Engineer: The target is NADH dehydrogenase [ubiquinone] 1 alpha subcomplex assembly factor 3, from Orobanchaceae.

Target sequence: MAVRQRAVAALPTLMRALKKEAPPHHSTALPSLRRAFSLYDQINLIDNVPEDQLRFQQFDDTWFKVNGVKYEGSLLCVGNLVMSWAPQKFSDITVESLSIFKTLRPVPEILILGCGKYIQPVKPEIRTFIRSTGMKLEAVDSRNAASTYNILNEEGRIVAAALIPYGVDS

Starting nanobody (VHH), the binder: QVQLVESGGGLVQPGGSLRLSCAASGFTFSSSFMNWYRQVPGQGLEWVTSIFASGFTLYADSVKGRFTVSRDNPKSTVSLQMNSLKPEDTGVYYCMALDFDGGVRRHWGQGTQVTVSS

Predicted starting complex, target first:
């Protein structure tokens, strides 16, 4: 199934990596497969929507509603891709959890980081990593993040969102 | 309640400049996501620029390098400096706010007419 991604010509490579891992499973580790395994520890593809339809519609304490579907837990979104994201709270966020942004091409203009219920100070190592990718970083509460992502994604900007559910307050 | 009031529109010759202003009230401005859109004759509503609460900005390709958006949080205003204006910039310019008081809401101003014509 081909997935159209308005914002990321390089995402077909990521999509191939995510889809190739299903058969055979990740039991045999080559260096490139180990890197793909590490990515799967942090993210999984949940859904892939048409280019102009990805929209956060509702937010609750533990889930987001995207294009009529509820997704439990943290999400990472780039263009029309919706991915599960391993961090369950803001303090769980690591450079590894954001490592997808080292390989994405084109690099999003900005990463909108949804901290959960409240804005939280971003660890220096995370700021340094994001700066090294060329992205700007906007850290806000998760309702702000999801709604801002909608506006910019609708206008065809290449943006990413990394969202902790709204009810999480640390 | 919530109000967004645009001003500063008018008639200007090609190559000229205008500064639009949007005065906001009735919501927490300093945390809001502020936007400018325009309605160009014969076309739909076009996004022009955004400014984040942090001050980061993004611009449509058609205006990048010519337009500068800024915000003044103490005065609850967002401004759009438009330089090197072209006839295709003619339209009604709208301020749009995404505010987060109690819920997520979009607010639109009434618009201000910009006409670029000799």
């Amino acid at each position: 199934m081909a997935v159209r991604q308005r914002a990321v010509a390089a995402l077909p490579t990521l999509m191939r990596a995510l889809k190739k891992e299903a058969p055979p499973h990740h039991s045999t580790a080559l260096p490139s497969l180990r890197r793909a395994f590490s990515l799967y520890d942090q993210i999984n593809l949940i859904d892939n929507v048409p280019e102009d339809q990805l929209r956060f519609q509702q937010f609750d304490d533990t889930w987001f509603k995207v294009n009529g579907v509820k997704y439990e837990g943290s999400l990472l979104c780039v263009g029309n891709l919706v991915m599960s994201w391993a961090p369950q709270k803001f303090s769980d966020i690591t450079v590894e959890s954001l490592s997808i942004f080292k390989t994405l091409r084109p690099v999003p203009e900005i990463l909108i980081l949804g901290c959960g219920k409240y804005i939280q100070p971003v660890k220096p190592e995370i700021r340094t990593f994001i700066r090294s990718t060329g992205m700007k970083l906007e850290a806000v509460d998760s309702r702000n993040a999801a709604s801002t992502y909608n506006i910019l994604n609708e206008e065809g900007r290449i943006v990413a969102a990394a969202l902790i559910p709204y009810g999480v307050d640390s | 309640q919530v109000q967004l009031v645009e001003s500063g529109g008018g008639l200007v010759q090609p190559g000229g400049s205008l500064r639009l202003s949007c005065a906001a009230s009735g919501f927490t401005f300093s945390s809001s996501f502020m936007n400018w859109y325009r309605q160009v004759p014969g076309q739909g509503l076009e996004w022009v620029t955004s400014i984040f609460a942090s001050g980061f900005t993004l611009y449509a390709d058609s205006v990048k390098g010519r337009f500068t958006v800024s915000r003044d949080n103490p005065k609850s205003t967002v401004s759009l400096q438009m330089n090197s204006l072209k006839p295709e910039d003619t339209g009604v310019y709208y301020c749009m706010a995404l505010d987060f008081d109690g819920g997520v809401r979009r607010h639109w101003g009434q618009g201000t007419q910009v006409t670029v014509s000799s």

Residues are numbered sequentially along each chain. The structures and the binding changes discussed here all come from computer modelling; nothing has been measured at the bench. The first candidate carries the mutation F52G, in CDR2. What does F52 do before the change?

Analyst: F52 lies against the target's I110, E138, T148 and L152, so one aromatic side chain touches both strand and helix residues. F52G is predicted to weaken binding greatly, and the starting design stays the running best. The model finds no placement of G52 it can trust, so there are no new contacts to read. The likely reason is size: glycine has no side chain with which to cover the greasy surface of I110 and L152.

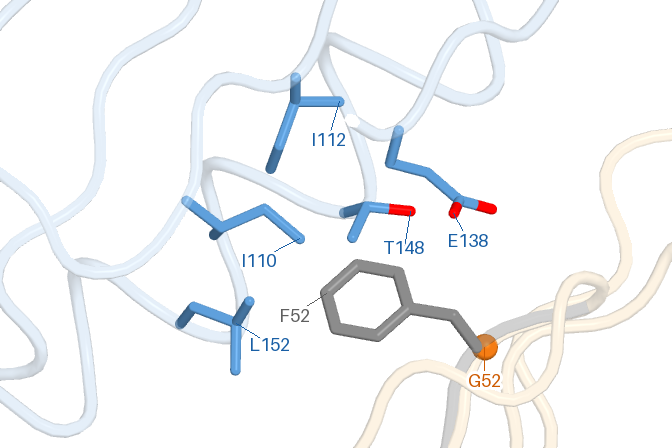
Close-up of F52G, laid onto the earlier design's pose, with the old side chain in gray, the new one in orange and the target's I110, I112, E138, T148 and L152 in blue. The close-ups each come from a single predicted structure, whose polar contacts are dashed; the description keeps to bonds found in a majority of the models.

Engineer: Back on the starting design, the next candidate is L98G, in CDR3. That also swaps a hydrophobic side chain for glycine. What is L98 touching?

Analyst: It packs against the target's S147 and I151, on a helix. L98G is predicted to strengthen binding, so this candidate becomes the running best. G98 itself makes only marginal contact with S147 and I151, but the whole pose shifts. The backbones of binder residues A53 and D99 now hydrogen-bond to the target's E138 and S147, and the binder's V104 packs on the target's F56. In exchange, L58 loses its contact with E109, and D61 loses its salt bridge with R157. The gain may come from this rearrangement, since the contacts at position 98 itself only shrink.

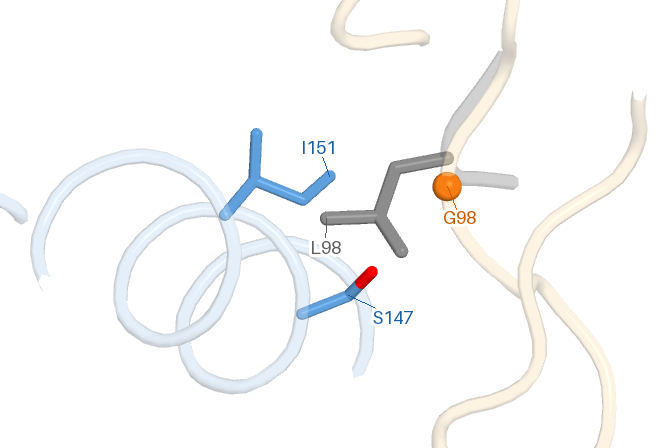
Close-up of L98G, with the old binder laid onto the new pose, beside the target's S147 and I151.

Engineer: With G98 carried forward, the candidate is G102Y, further along CDR3. Is there room near the target for a large aromatic ring?

Analyst: G102 only grazes the target's Q58, F59 and R143. G102Y is predicted to weaken binding, and the running best keeps its glycine. Y102 does pack on the target's F59, an aromatic pairing that looks attractive in isolation, but the pose shifts. Bulk at this position may disturb the rest of the interface, though the listed contacts don't show where the loss arises.

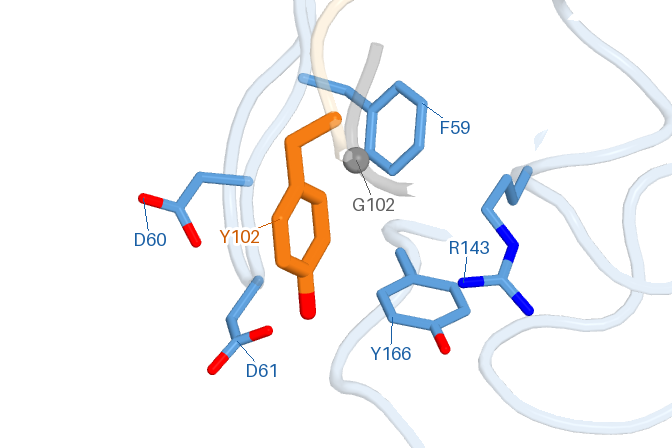
Close-up of G102Y, with the target's F59, D60, D61, R143 and Y166.

Engineer: Next is M96L, also in CDR3, exchanging one hydrophobic side chain for another. What does M96 contribute?

Analyst: It packs on the target's I151. M96L is predicted to weaken binding, so M96 stays. L96 hardly reaches I151, and the pose shifts again: F100 gains packing on R143, while L58 loses its packing on L152. Leucine is as greasy as methionine but shorter, which may explain the poorer contact with I151.

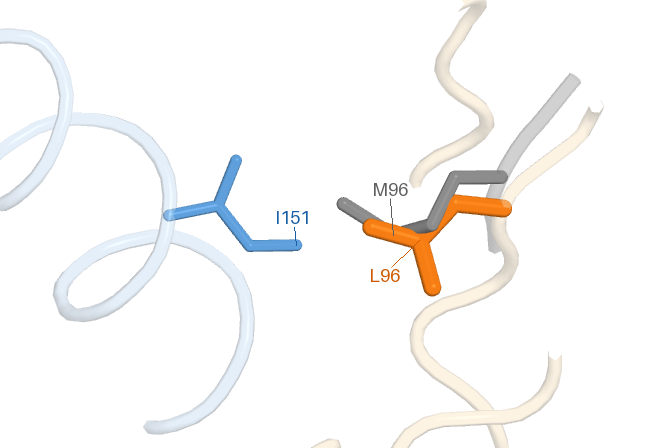
Close-up of M96L, with the target's I151.

Engineer: The next candidate tests charge with R106K, at the end of CDR3. Both side chains are positive. What surrounds R106?

Analyst: In the running best, R106 forms a salt bridge with the target's E154, packs on I151 and sits near R55, which carries the same charge. R106K leaves predicted binding about the same, and R106 is retained. K106 keeps the salt bridge with E154, while the packing on I151 and the closeness to R55 are no longer seen. The preserved positive charge probably matters most here, since it still pairs with the acidic E154.

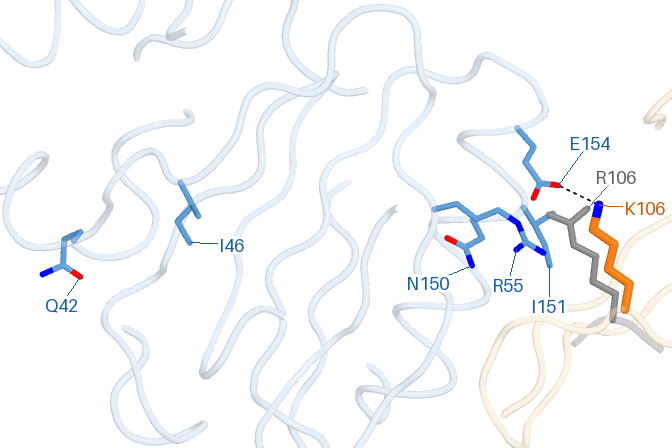
Close-up of R106K, with the target's Q42, I46, R55, N150, I151 and E154.

Engineer: Position 102 comes up again, this time as G102S, a much smaller addition than tyrosine. Does the glycine still have the same surroundings?

Analyst: Yes, it has the same slight contact with Q58, F59 and R143. No real change in binding is predicted for G102S, and the running best stands. S102 still brushes Q58 and F59, but no longer R143, and the neighbouring V104 loses its packing on F59. Serine is small, so it may simply fit where little contact is being made.

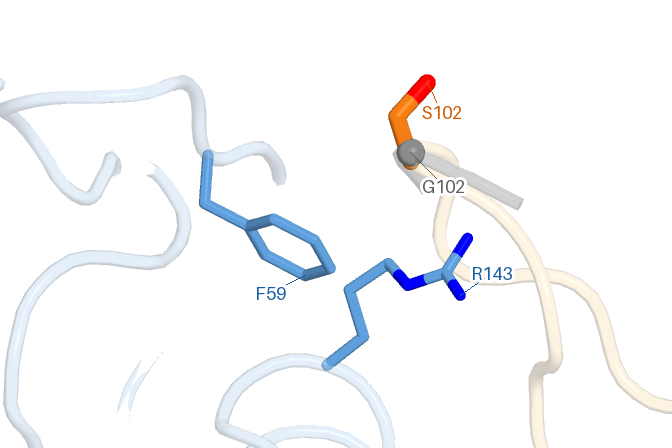
Close-up of G102S, with the target's F59 and R143.

Engineer: Now two mutations come together in CDR2: A53I and F56T. One side chain grows and the other shrinks. What do the old residues do?

Analyst: The backbone of A53 hydrogen-bonds to the target's E138, and F56 packs on I110 and K136. The pair is predicted to strengthen binding, and both mutations join G98 in the running best. I53 now packs on V140, while T56 keeps contact with K136 and hydrogen-bonds to E138. The pose shifts, W47 packs on L152, and the backbone of T57 hydrogen-bonds to K136. V104 loses its contacts with the target's F56 and F59. A plausible reading is that I53 adds greasy contact while T56 offers a polar group to E138, but the two mutations were never separated, so neither can claim the gain.

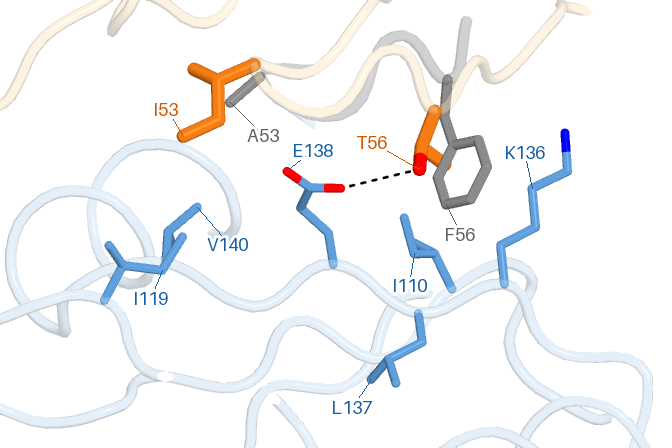
Close-up of A53I and F56T, with the target's I110, I119, K136, L137, E138 and V140.

Engineer: On that updated design, the candidate is L58V, still in CDR2. It trims a hydrophobic side chain slightly. What does L58 touch?

Analyst: L58 packs on the target's L152. L58V leaves predicted binding about level, so L58 stays. V58 keeps the contact with L152 and adds one with E109. Elsewhere, D99 gains a salt bridge with R143 and F100 packs on Q57 and Q58, while the backbone hydrogen bond from S54 to E138 disappears. Valine is also hydrophobic, which probably lets it stand in for leucine against L152.

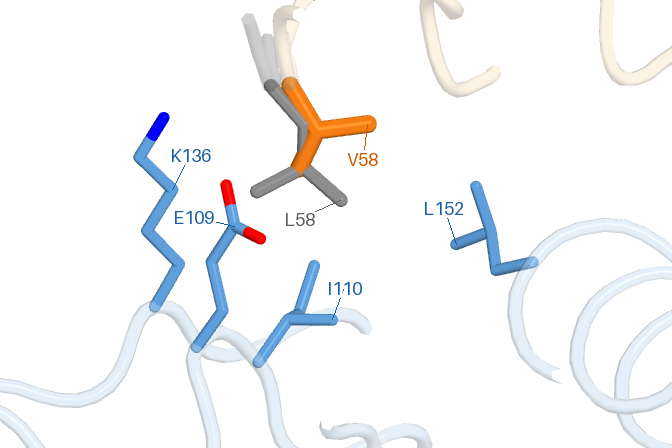
Close-up of L58V, with the target's E109, I110, K136 and L152.

Engineer: The same position then receives a charge: L58K. The starting contact is again L152?

Analyst: It is, and it is a purely hydrophobic neighbour. L58K is predicted to weaken binding severely; the running best is unchanged. The model offers no trustworthy position for K58, so its contacts can't be described. Lysine's positive charge is probably poorly suited to a site facing L152, with the target's own K136 nearby.

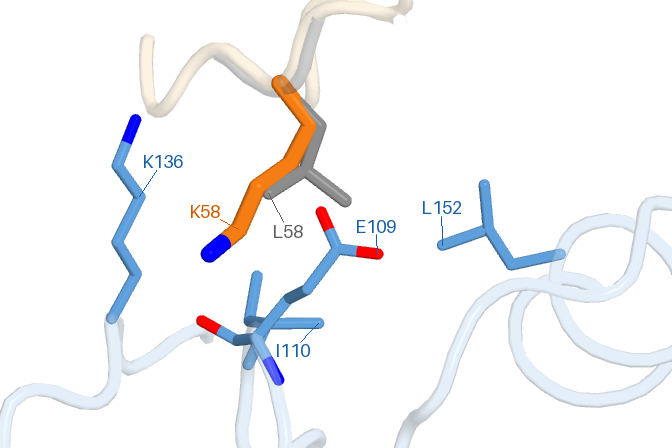
Close-up of L58K, laid onto the earlier design's pose, with the target's E109, I110, K136 and L152.

Engineer: What about L58F, which stays hydrophobic but adds an aromatic ring in place of the leucine that packs on L152?

Analyst: L58F is predicted to weaken binding by a large margin, and L58 is kept. This happens even though F58 touches more of the target, packing on I110, K136 and L152. Other contacts vanish: W47 with L152, I53 with V140, and the S54 backbone hydrogen bond with E138. The larger ring may crowd its neighbours, so that what it gains locally is paid for elsewhere.

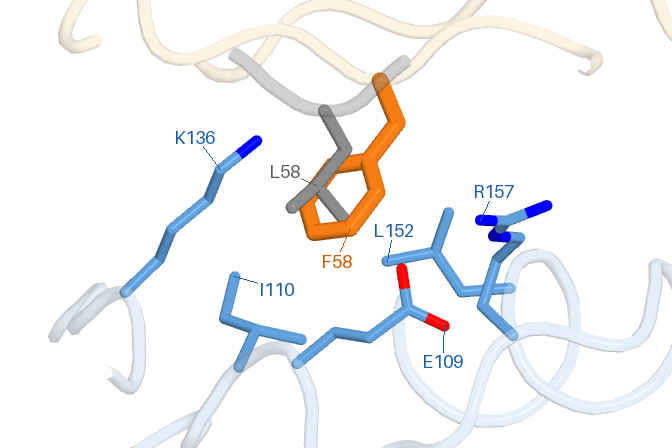
Close-up of L58F, with the target's E109, I110, K136, L152 and R157.

Engineer: Two tyrosines arrive together in the next candidate: F52Y in CDR2 and D99Y in CDR3. What would they replace?

Analyst: F52 packs on I110, E138 and T148, and the backbone of D99 hydrogen-bonds to S147. Together, the mutations are predicted to weaken binding drastically, and neither is carried forward. No reliable pose emerges for either tyrosine. F52Y would place a polar hydroxyl on a ring that sits in a largely greasy patch, which may hurt, but D99Y also removes a negative charge, and the result can't be divided between them.

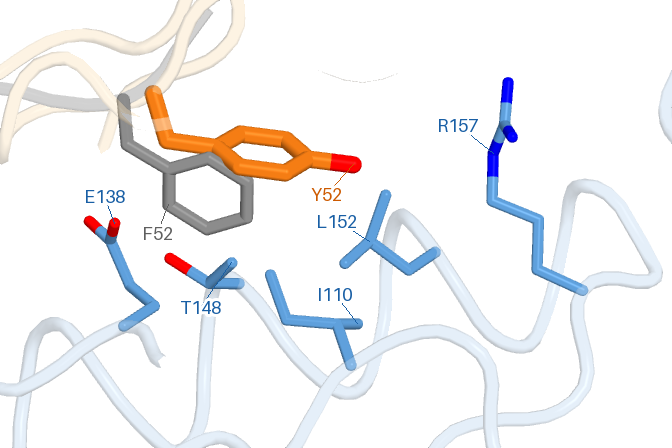
Close-up of F52Y, with the target's I110, E138, T148, L152 and R157.

Engineer: The next mutation, G98L, puts back the leucine of the starting design, now alongside I53 and T56. What is G98 doing in this context?

Analyst: Very little: it only skims S147 and I151. G98L is predicted to strengthen binding, and L98 returns to the running best. It packs on S147, T148 and I151, while F100 gains contact with N144 and V104 with R143. Leucine's hydrophobic side chain probably fills space that glycine leaves open. The earlier preference for glycine arose before the CDR2 pair was present, so the value of this position seems to depend on its surroundings; the contacts don't fully explain the reversal.

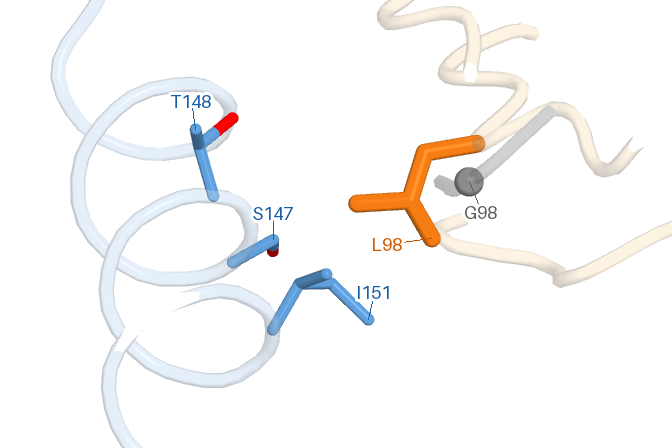
Close-up of G98L, with the target's S147, T148 and I151.

Engineer: With L98 restored, another pair is tried in CDR2: F52L and L58K. What do those two positions hold now?

Analyst: F52 packs on I110, I112, E138, T148 and L152, and L58 packs on L152. The pair is predicted to weaken binding greatly, so both originals remain. Neither new side chain has a dependable placement. L58K was already very unfavorable by itself in an earlier background, so the charge may account for much of the loss; what F52L does alone remains unknown.

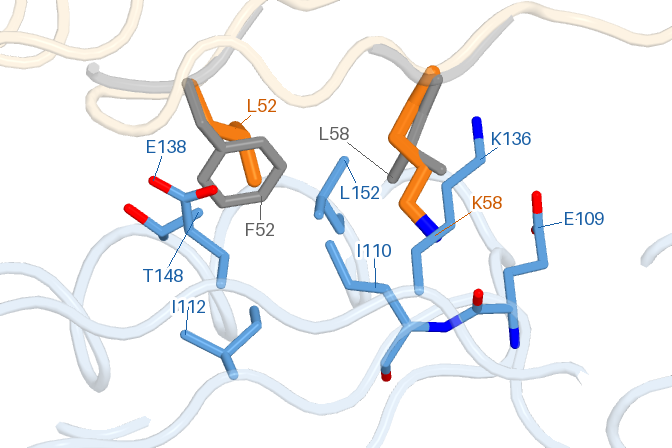
Close-up of F52L and L58K, laid onto the earlier design's pose, with the target's E109, I110, I112, K136, E138, T148 and L152.

Engineer: Then S50L and L58P, also together in CDR2. Does S50 matter much at the interface?

Analyst: S50 makes only slight contact with L152, whereas L58 packs on it properly. The combination is predicted to weaken binding very substantially, and the running best stays put. Again, the model gives no pose firm enough to read. Proline restricts the backbone and leucine adds bulk at position 50, so either could be harmful, but nothing here tells them apart.

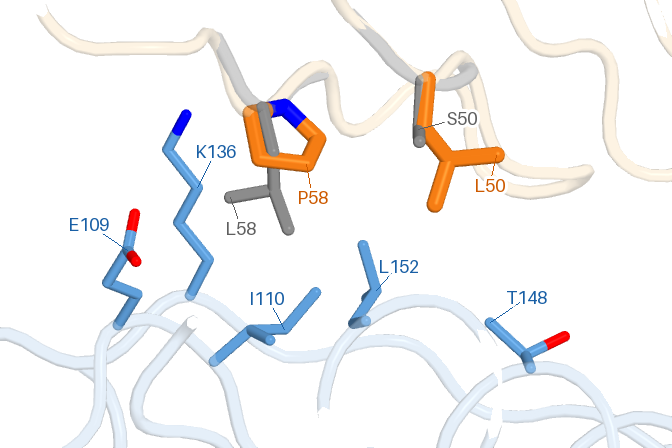
Close-up of S50L and L58P, laid onto the earlier design's pose, with the target's E109, I110, K136, T148 and L152.

Engineer: T56Y is next. It returns an aromatic ring to position 56, this time with a hydroxyl. What would T56 give up?

Analyst: T56 packs on K136 and hydrogen-bonds to E138. T56Y is predicted to weaken binding by a wide margin, leaving T56 in place. Y56 packs on I110 and K136 but has no hydrogen bond to E138. Farther away, Y37 loses both its hydrogen bond to and packing on E155, and F52 loses I112. The larger side chain probably costs more in these surrounding contacts than its added packing returns.

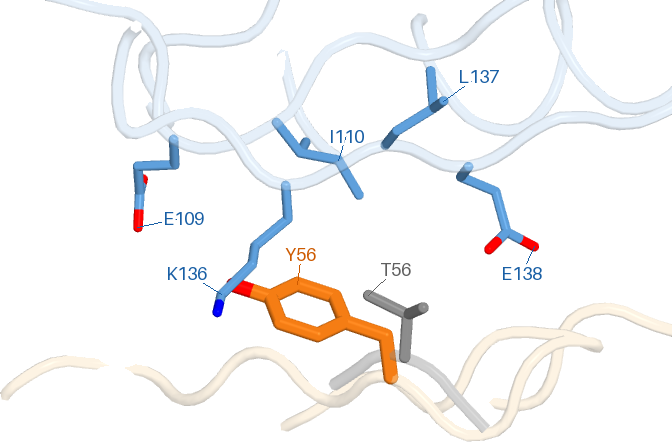
Close-up of T56Y, with the target's E109, I110, K136, L137 and E138.

Engineer: Now L98I, a change of shape with almost no change in chemistry. L98 currently touches three residues?

Analyst: Yes: S147, T148 and I151. L98I is predicted to weaken binding, and L98 stays. I98 packs only on I151. The two side chains are equally greasy, so the difference probably lies in shape, with isoleucine's branching fitting this stretch of helix less well.

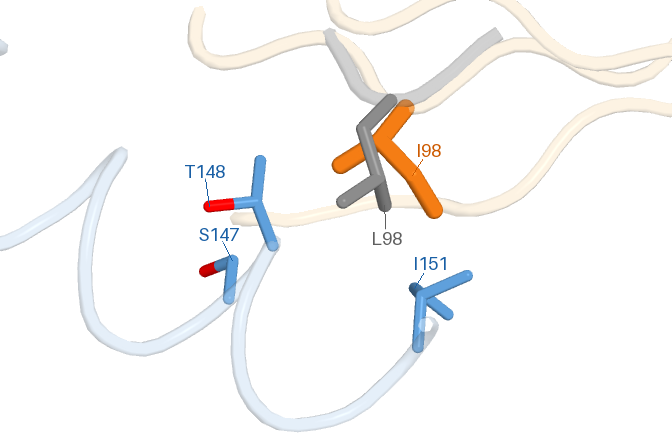
Close-up of L98I, with the target's S147, T148 and I151.

Engineer: And G102P, at the position where tyrosine and serine have been tried?

Analyst: G102 barely meets the target here, touching only R143. G102P is predicted to weaken binding greatly, so the glycine remains. Oddly, the contacts look richer: the backbone of P102 hydrogen-bonds to R143, and V104 packs on S147. They don't explain the loss. Proline's rigidity may strain the loop, but that is only an inference.

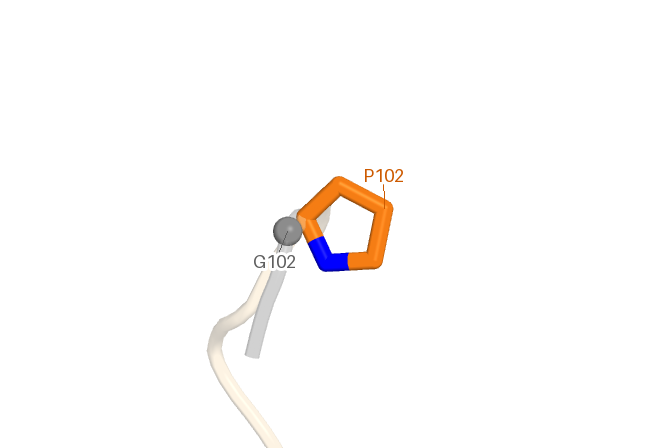
Close-up of G102P, with no target residue near enough to be drawn.

Engineer: Which design stands at the end, and how does it differ from the start?

Analyst: The best design carries A53I and F56T, with L98 back as it was originally. Its binding is predicted to be far stronger than the starting design's, and its modelled interface is confident.

Final binder sequence: QVQLVESGGGLVQPGGSLRLSCAASGFTFSSSFMNWYRQVPGQGLEWVTSIFISGTTLYADSVKGRFTVSRDNPKSTVSLQMNSLKPEDTGVYYCMALDFDGGVRRHWGQGTQVTVSS

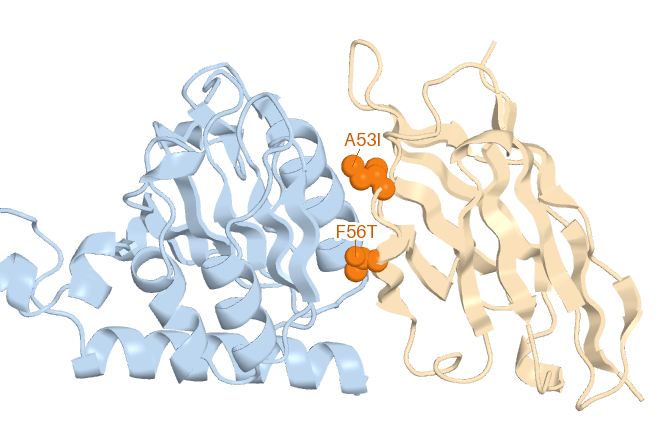
The whole final complex, with the target in pale blue, the binder in pale orange and the side chains that differ from the start shown as orange spheres.

Engineer: What, then, does this target want from a binder?

Analyst: The predictions favor a hydrophobic core flanked by a few well-placed polar and charged contacts. At the center, F52 covers I110, I112, T148 and L152. Losing that side chain is very costly, while tyrosine and leucine failed only in company, so their own effects stay open. Position 58, against L152, favors a mid-sized greasy residue: leucine or valine, not lysine or phenylalanine. Proline there is doubtful, having been tried only with S50L.

At the edge of CDR2, I53 against V140 and T56 beside K136 and E138 work as a pair. Their separate shares are unknown, but tyrosine at 56 is best avoided. In CDR3, M96 suits I151 better than leucine does. At 98, leucine is favored over both glycine and isoleucine in the final setting, although glycine did better before the CDR2 pair arrived. Position 102 favors something small, glycine or serine, over tyrosine or proline. Position 106 wants a positive charge facing E154, and arginine and lysine serve about equally.

F33, Y37, W47, D61 and F100 also make contacts in the final model, including D61's salt bridge with R157, but none was varied, so their importance is untested. The broader lesson is that an added contact is not automatically a gain: F58, Y102 and P102 each made one and were still predicted to bind less well.